Student: What is the target, and where does the binder sit?

Tutor: It is TsaE, a bacterial protein involved in making the tRNA modification threonylcarbamoyladenosine. The site consists mostly of loops, with some helix and strand residues alongside. All structures and outcomes here are computed predictions, not measurements.

Student: The target sequence is: MGRQSASGDRKAVKRFIADEKETRALGAEFGVQLKVGDVVFLYGDLGAGKTTFVRGLLDGLGWEGAVRSPTFTLIQTYDTEPPILHTDLYRVRSWEGLGLEDYMDDHVMLLEWPDRAAGLVPEEEAWQVRIDFAETGRNVEIVRPLRSKSA

The starting minibinder, 73 residues long, is: SNMTKEELMDRLKELYFRIVDYFDNGASVEAMREAIAAALEVAREYGEEKGMPLLYASMKEILGLFEEEIEAQ

Predicted structure:
């Protein structure tokens, strides 16, 4: 029964990244795959490189403005193509008070601290980006959502 | 008598989240800057003494963005 999980279908990308430049480059490569309606769960402990990854993602979409932390303001939006909503769920009890539903049809949503995103979308229907410490760099895993069904 | 990696990460998280709580509660810019400086020092120790230089670099980037947000107030 439990051979391989639903995540094992060749949808994952696994990379070792050695420095911040490679982190930004991977973010840029990832960001160009995103389409409106995508939700991205961004996992990683403090200091793992999530901010650098998001900066690279925005760079790859042509963003030239300031990149700001959503930790304080809760939500940052960027008028890229596709438009990006970046949110940090650490300091909220739940996402439901943030009005994220109003953005789902028009934005890609990048969520930091997605443990607090229960009920927004099933984990299997979101991109999962996991950045973990390694001895001399980071291991990054990007798992594609399993959604292929028509609406 | 140095802290372990786990103790340093716990302290770093405590300071990081203290900065966030300070922002939520309207703490002075000075209090937030003091907490940022303390977090940078913990990150430096973690990076230099526990062999995690990319963690230190990442934390400098994060806390730099916090400095910019505080100054934009």
């Amino acid at each position: 029964m439990g051979r391989q999980s639903a995540s094992g279908d060749r949808k994952a990308v696994k990379r070792f990244i050695a420095d911040e430049k490679e982190t930004r480059a991977l973010g840029a490569e990832f960001g160009v795959q995103l389409k409106v309606g995508d939700v991205v769960f961004l996992y990683g402990d403090l200091g793992a490189g999530k901010t650098t990854f998001v900066r690279g993602l925005l760079d790859g979409l042509g963003w030239e403005g300031a990149v700001r932390s959503p930790t304080f303001t809760l939500i940052q939006t960027y008028d890229t193509e596709p438009p990006i909503l970046h949110t940090d769920l650490y300091r909220v009890r739940s996402w439901e008070g943030l009005g994220l539903e109003d953005y789902m049809d028009d934005h890609v949503m990048l969520l930091e601290w997605p443990d607090r995103a229960a009920g927004l979308v099933p984990e299997e229907e979101a991109w999962q980006v996991r950045i973990d410490f390694a001895e001399t760099g980071r291991n990054v895993e990007i798992v594609r959502p399993l959604r292929s069904k028509s609406a | 008598s140095n802290m372990t990696k786990e103790e340093l990460m716990d302290r770093l998280k405590e300071l990081y989240f203290r900065i966030v709580d300070y922002f939520d509660n309207g703490a002075s810019v000075e209090a937030m800057r003091e907490a940022i400086a303390a977090a940078l020092e913990v990150a430096r120790e973690y990076g230099e003494e526990k062999g995690m230089p990319l963690l230190y670099a990442s934390m400098k980037e994060i806390l730099g963005l916090f400095e910019e947000e505080i100054e934009a107030q």

How do they meet?

Tutor: The binder's helix 1 lies against target Leu46, Tyr90 and Arg91, while helix 3 runs from target Phe133 past Gly47 to Phe72. Each step is compared with the best design so far, the reference.

Student: Binder Tyr16 touches target Leu46 and hydrogen-bonds to Thr71, and binder Leu65 touches target Ser69. Is arginine in place of Tyr16, with phenylalanine in place of Leu65, better, worse or equivalent?

Tutor: Worse, by prediction. No reliable pose emerges. Putting a charge beside a leucine may be costly, but this step cannot separate the swaps.

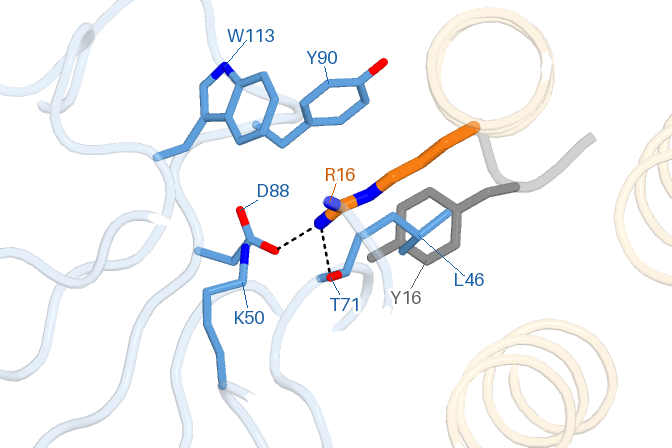
Arginine (orange) in place of Tyr16 (gray), with target residues including Leu46, Thr71 and Tyr90 in blue. Only one of the repeated predictions is pictured each time, with dashes for its possible hydrogen bonds; the text follows the consensus of the predictions, so the two can differ.

Student: Binder Met9 rests on target Phe133, and binder Glu69 pairs with target Arg68 and touches Phe72. How would you sort glutamate in place of Met9 plus arginine in place of Glu69: stronger, weaker or unchanged?

Tutor: Predicted weaker, with the binder's placement uncertain. One swap charges a greasy contact and the other reverses a salt bridge partner, so either could be responsible.

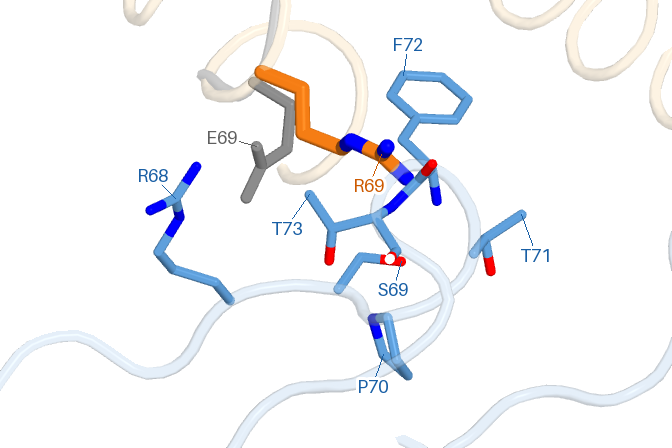
Arginine in place of Glu69, laid onto the earlier pose near target Arg68 and Phe72.

Student: Binder Val20 touches target Thr71 and Arg91, and binder Leu55 touches target Phe133. Should I worry about isoleucine in place of Val20 with methionine in place of Leu55?

Tutor: No, predicted binding improves greatly, and this becomes the reference. Both positions keep their partners, while Ile20 adds target Tyr90 and Met55 adds target Gly47. Binder Leu54 also gains target Arg138. An extra carbon and a longer, flexible chain probably fill gaps, though neither can be credited alone.

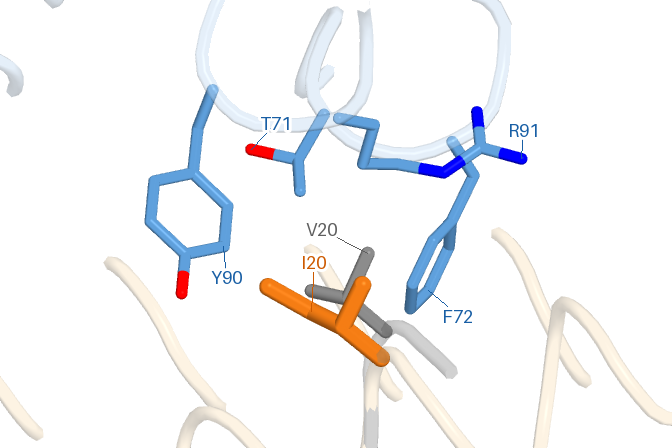
Isoleucine in place of Val20, with target Thr71, Phe72, Tyr90 and Arg91.

Student: Binder Phe23 lies against target Phe72, and binder Ala57 against target Glu20. If the reference acquires arginine in place of Phe23 and leucine in place of Ala57, which way does binding move?

Tutor: Sharply downward, the prediction says, leaving no dependable pose. Losing the pairing of aromatic rings may hurt, or leucine may be too bulky for alanine's space.

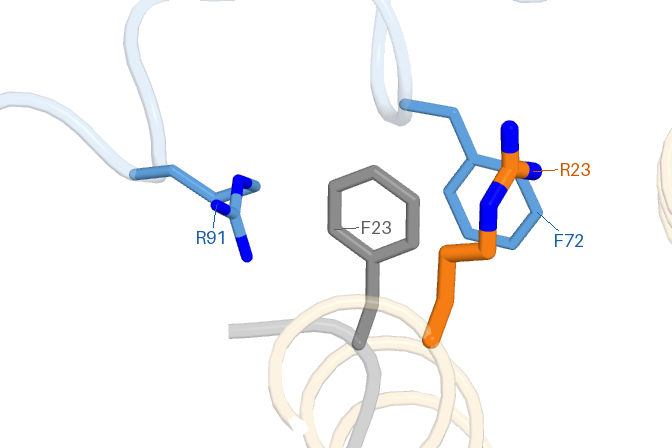
Arginine in place of Phe23, with target Phe72 and Arg91.

Student: Binder Ser58, in helix 3, touches target Gly47. Is tyrosine in place of Ser58 worse than the reference?

Tutor: No, it is predicted to bind better, and it is carried forward. The ring lies along target Gly47, Ala48 and Gly49 and reaches Glu20, Thr52 and Arg138, with a hydrogen bond to Thr23. Glycines leave backbone exposed for a flat ring to cover. That apparently outweighs losses elsewhere, including a backbone hydrogen bond between binder Leu54 and target Arg138.

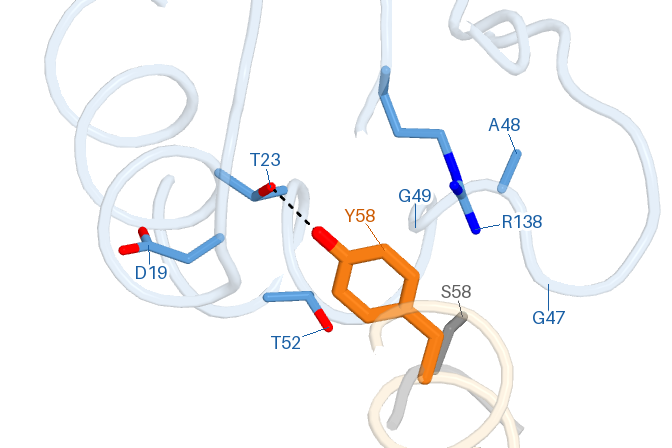
Tyrosine in place of Ser58, with target residues including Thr23, Gly47, Ala48 and Gly49.

Student: Binder Asp24 forms a salt bridge with target Arg91. How do you evaluate arginine in place of Asp24?

Tutor: About equivalent in predicted binding, so Asp24 stays. Two positive charges now sit close together at little apparent cost. Perhaps water screens them, or the long side chains can bend apart.

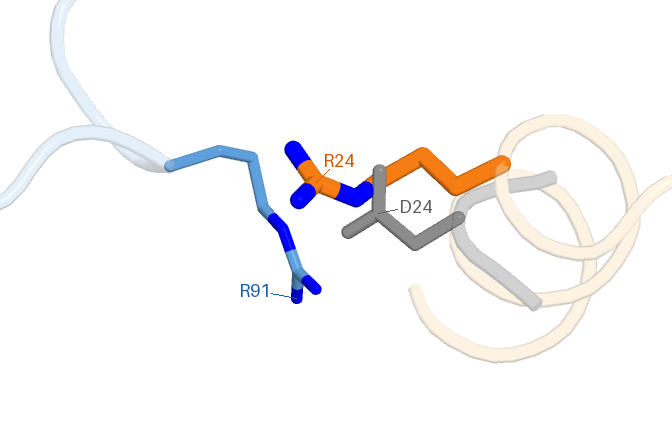
Arginine in place of Asp24, beside target Arg91.

Student: Binder Met9 contacts target Phe133, and binder Tyr16 contacts target Leu46. Does isoleucine in place of Met9, with methionine in place of Tyr16, count as stronger, weaker or unchanged?

Tutor: Much weaker in the prediction, without a trustworthy pose. Both replacements are hydrophobic, which suggests that shape matters at one or both positions.

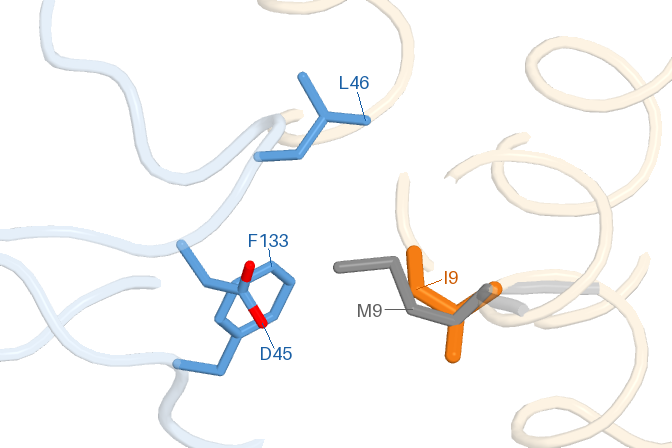
Isoleucine in place of Met9, laid onto the earlier pose near target Asp45, Leu46 and Phe133.

Student: Binder Phe17 leans on target Tyr90. Might tyrosine in place of Phe17 wreck binding?

Tutor: No, predicted binding stays about level, and the reference is kept. Tyr17 still meets Tyr90, although binder Lys13 loses touch with target Leu46. The added hydroxyl seems to offer little.

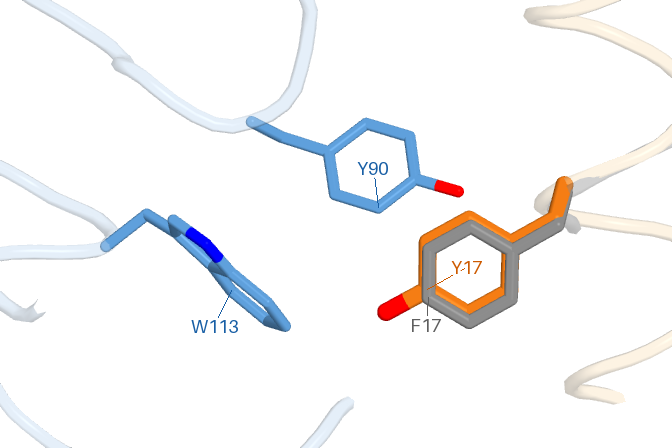
Tyrosine in place of Phe17, with target Tyr90 and Trp113.

Student: Binder Lys13 bridges to target Asp45 and touches Leu46, a turn from Phe17 on target Tyr90. Where would binding go with isoleucine in place of Lys13 and lysine in place of Phe17?

Tutor: It is expected to fall. Ile13 only grazes Leu46, and Lys17 hardly reaches Tyr90. The missing salt bridge is a plausible cause, though the second swap may contribute.

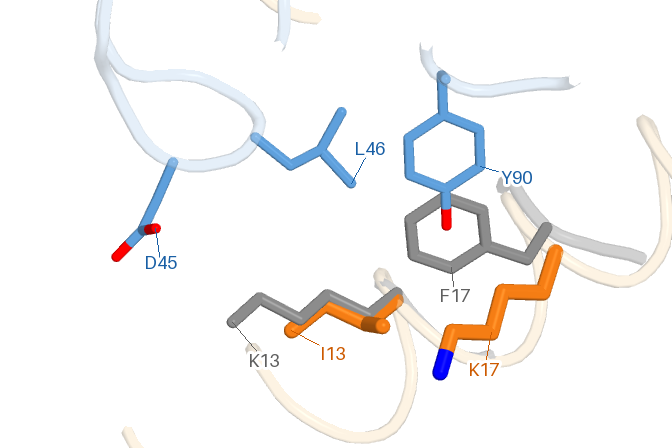
Isoleucine in place of Lys13 and lysine in place of Phe17, with target Asp45, Leu46 and Tyr90.

Student: Binder Tyr16 covers target Leu46, and binder Phe66 covers target Ser69, Thr71 and Phe72. Is alanine in place of Tyr16, with leucine in place of Phe66, worse?

Tutor: Yes, far worse by prediction, and no clear arrangement emerges. Both swaps remove rings, but alanine leaves much less side chain behind, so I suspect a gap over Leu46.

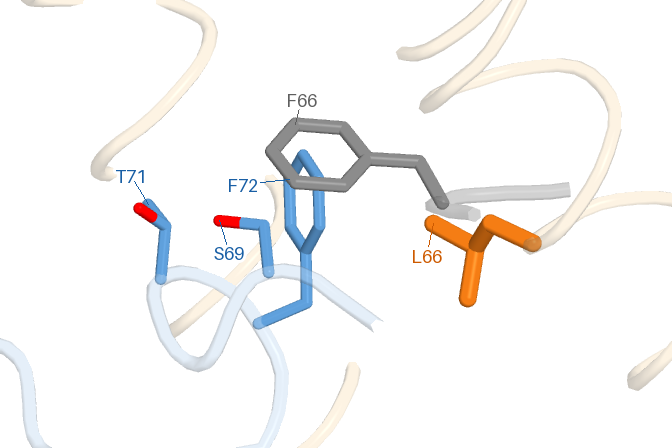
Leucine in place of Phe66, with target Ser69, Thr71 and Phe72.

Student: Binder Phe23 and Glu69 both touch target Phe72, and Glu69 pairs with target Arg68. What is the verdict on glutamine in place of Phe23 with aspartate in place of Glu69?

Tutor: A far worse predicted binder. Both still touch Phe72 and the salt bridge survives, while binder Leu12 loses target Leu46. The contacts hardly explain so large a drop, though a polar amide may be a poor substitute for a ring.

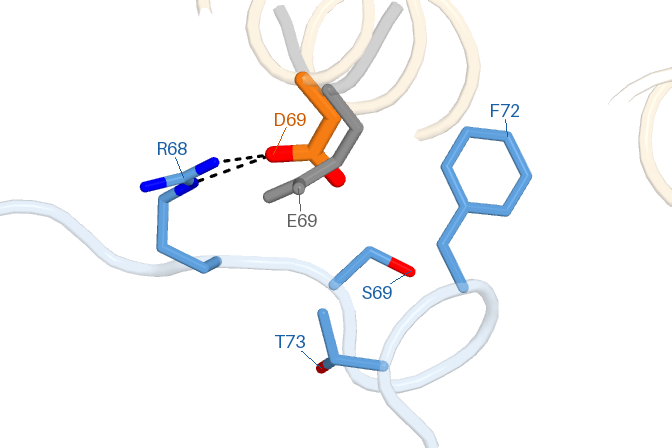
Aspartate in place of Glu69, with target Arg68, Ser69, Phe72 and Thr73.

Student: Binder Leu54 nestles against target Asp19, Gly137 and Arg138. Where does tryptophan in place of Leu54 belong: stronger, weaker or unchanged?

Tutor: Much weaker, as computed, and the binder cannot be placed with confidence. The double ring is probably too large for a spot so near the target's backbone.

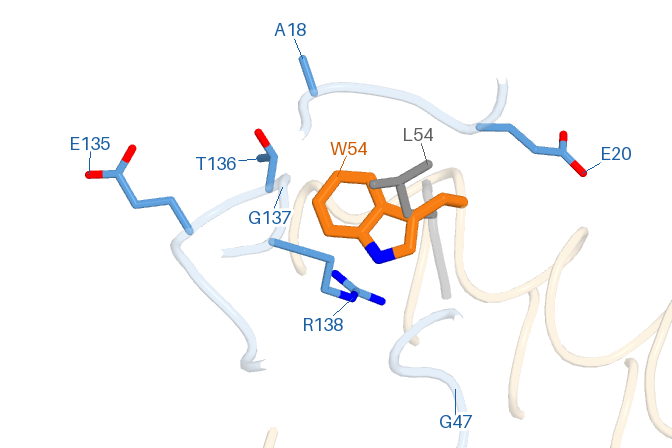
Tryptophan in place of Leu54, laid onto the earlier pose near target Glu20, Gly137 and Arg138.

Student: Binder Tyr16 sits on target Leu46, and Met52, in a binder loop, touches target Glu135. Should leucine in place of Tyr16 with tyrosine in place of Met52 concern me?

Tutor: Yes, binding is predicted to worsen greatly, with no reliable pose. Every variant replacing Tyr16 fares poorly, which suggests its ring matters, but each carries another swap that could share the blame.

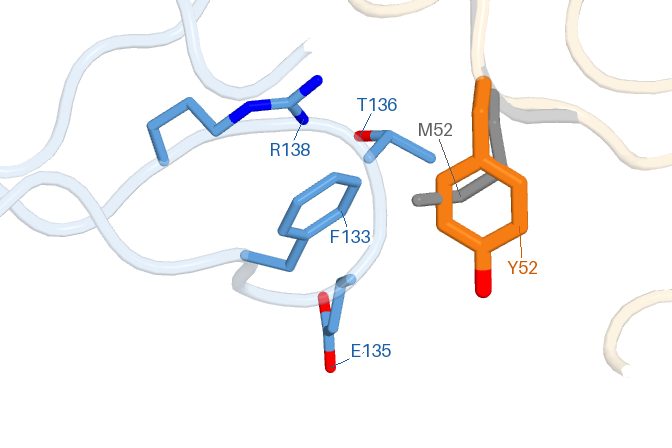
Tyrosine in place of Met52, laid onto the earlier pose near target Phe133, Glu135 and Thr136.

Student: Binder Leu65 touches target Ser69. Suppose the reference takes phenylalanine in place of Leu65 alone. Which way does binding go?

Tutor: Downward, in the prediction. Phe65 reaches target Thr51, Arg55 and Val67 as well as Ser69, but binder Glu61 loses Thr51 and binder Phe66 loses Ser69. The ring seems to gain its contacts by crowding its neighbours.

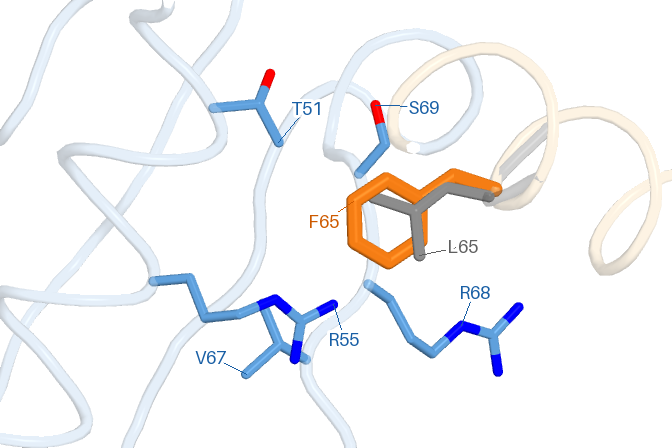
Phenylalanine in place of Leu65, with target residues including Thr51, Arg55, Val67 and Ser69.

Student: Binder Lys13 pairs with target Asp45 and lies against Leu46. Is leucine in place of Lys13 worse than the reference?

Tutor: Yes, predicted binding is far worse, and the pose is uncertain. Leucine can offer greasy contact but no charge, so the salt bridge is the likely loss. That also fits the earlier isoleucine variant.

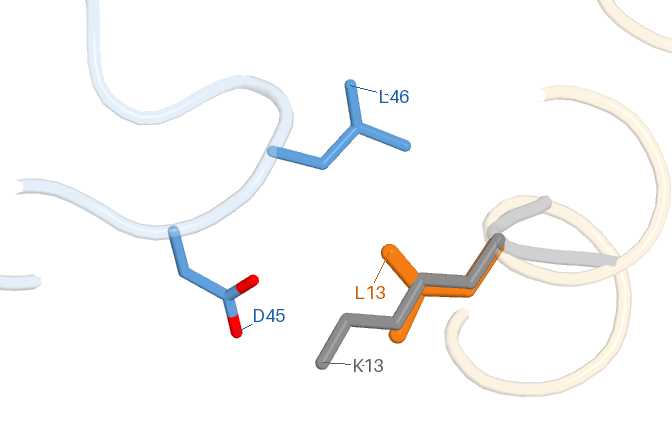
Leucine in place of Lys13, laid onto the earlier pose near target Asp45 and Leu46.

Student: Binder Phe17 meets target Tyr90, and binder Phe66 meets target Ser69, Thr71 and Phe72. Is histidine in place of Phe17, with leucine in place of Phe66, better, worse or equivalent?

Tutor: Better by prediction, and both swaps enter the reference. His17 only brushes Tyr90, and Leu66 keeps Thr71 and Phe72. Binder Tyr16, Glu69 and Ile70 gain packing against target Tyr90, Arg68 and Phe72 respectively, while some contacts lapse, including binder Met9 with target Phe133. Smaller side chains may let the helices settle differently, though neither swap is isolated. Since Leu66 is tolerated here, Ala16 looks the likelier culprit in their earlier pairing.

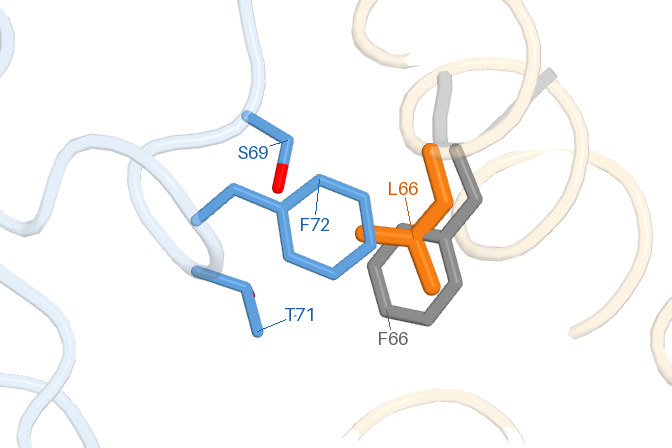
Leucine in place of Phe66, beside target Ser69, Thr71 and Phe72.

Student: Binder Phe23 now touches target Phe72 and Arg91. Would you class valine in place of Phe23 as stronger, weaker or unchanged?

Tutor: Predicted weaker. Val23 keeps Phe72 but loses Arg91, and contacts shift elsewhere, with binder Leu66 leaving target Thr71. A broad ring probably suits this spot, consistent with the arginine and glutamine variants.

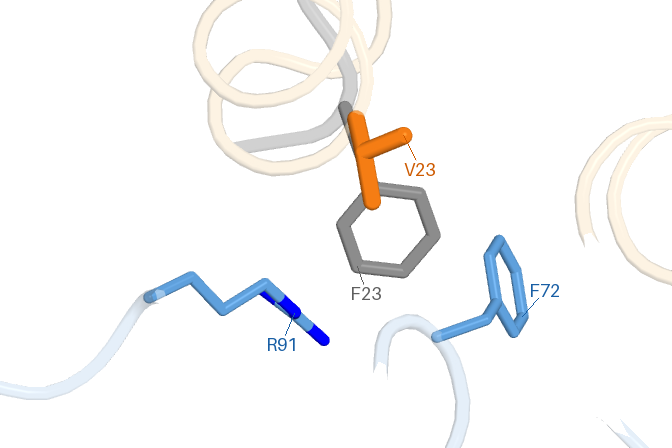
Valine in place of Phe23, with target Phe72 and Arg91.

Student: Binder Lys13 pairs with target Asp45, while binder Tyr58 covers the target's Gly47 loop and hydrogen-bonds to Thr23. Is glutamate in place of Lys13, with serine in place of Tyr58, cause for worry?

Tutor: Yes, predicted binding drops steeply. Glu13 loses the bridge and only skims target Leu46 and Tyr90. Ser58 touches Gly47 and hydrogen-bonds to its backbone, but gives up the ring's other contacts. The earlier single swaps suggest both changes hurt.

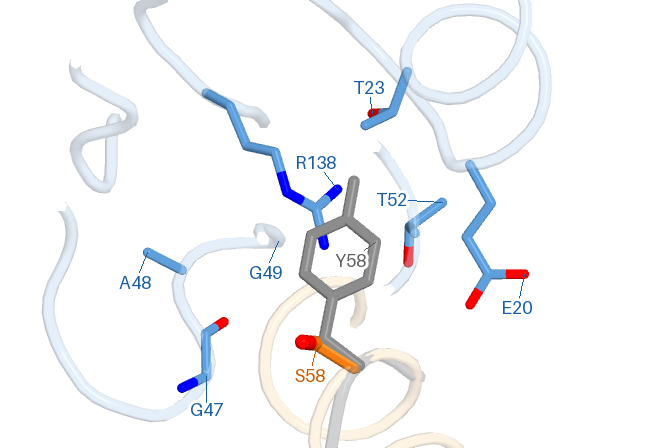
Serine in place of Tyr58, with target residues including Thr23, Gly47, Ala48 and Gly49.

Student: Which design is best overall?

Tutor: The one carrying His17, Ile20, Met55, Tyr58 and Leu66. It is predicted to bind far better than the start, with a confidently modelled interface. Its sequence is: SNMTKEELMDRLKELYHRIIDYFDNGASVEAMREAIAAALEVAREYGEEKGMPLMYAYMKEILGLLEEEIEAQ

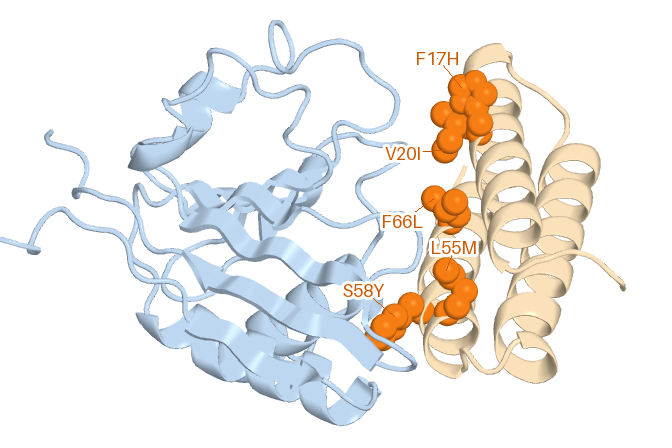
The final complex, with the target pale blue, the binder pale orange and side chains that differ from the start as orange spheres.

Student: So what does this target want from a binder?

Tutor: On binder helix 1, the predictions favor Lys13 for its charge opposite target Asp45, Phe23 for its ring against target Phe72 and Arg91, and probably Tyr16 over target Leu46. On helix 3, they favor Tyr58, covering the target's glycine-rich loop and bonding to Thr23. Hydrophobic Ile20 and Met55 are favored as a pair, as are the smaller His17 and Leu66. Binder Glu61 and Glu69 supply salt bridges to target Arg55 and Arg68, though their separate worth is untested.

Binder positions 17 and 24 tolerate some change. The predictions argue against a greasy or acidic residue at 13, giving up the ring at 16, 23 or 58, and bulky aromatics in place of Leu54 or Leu65.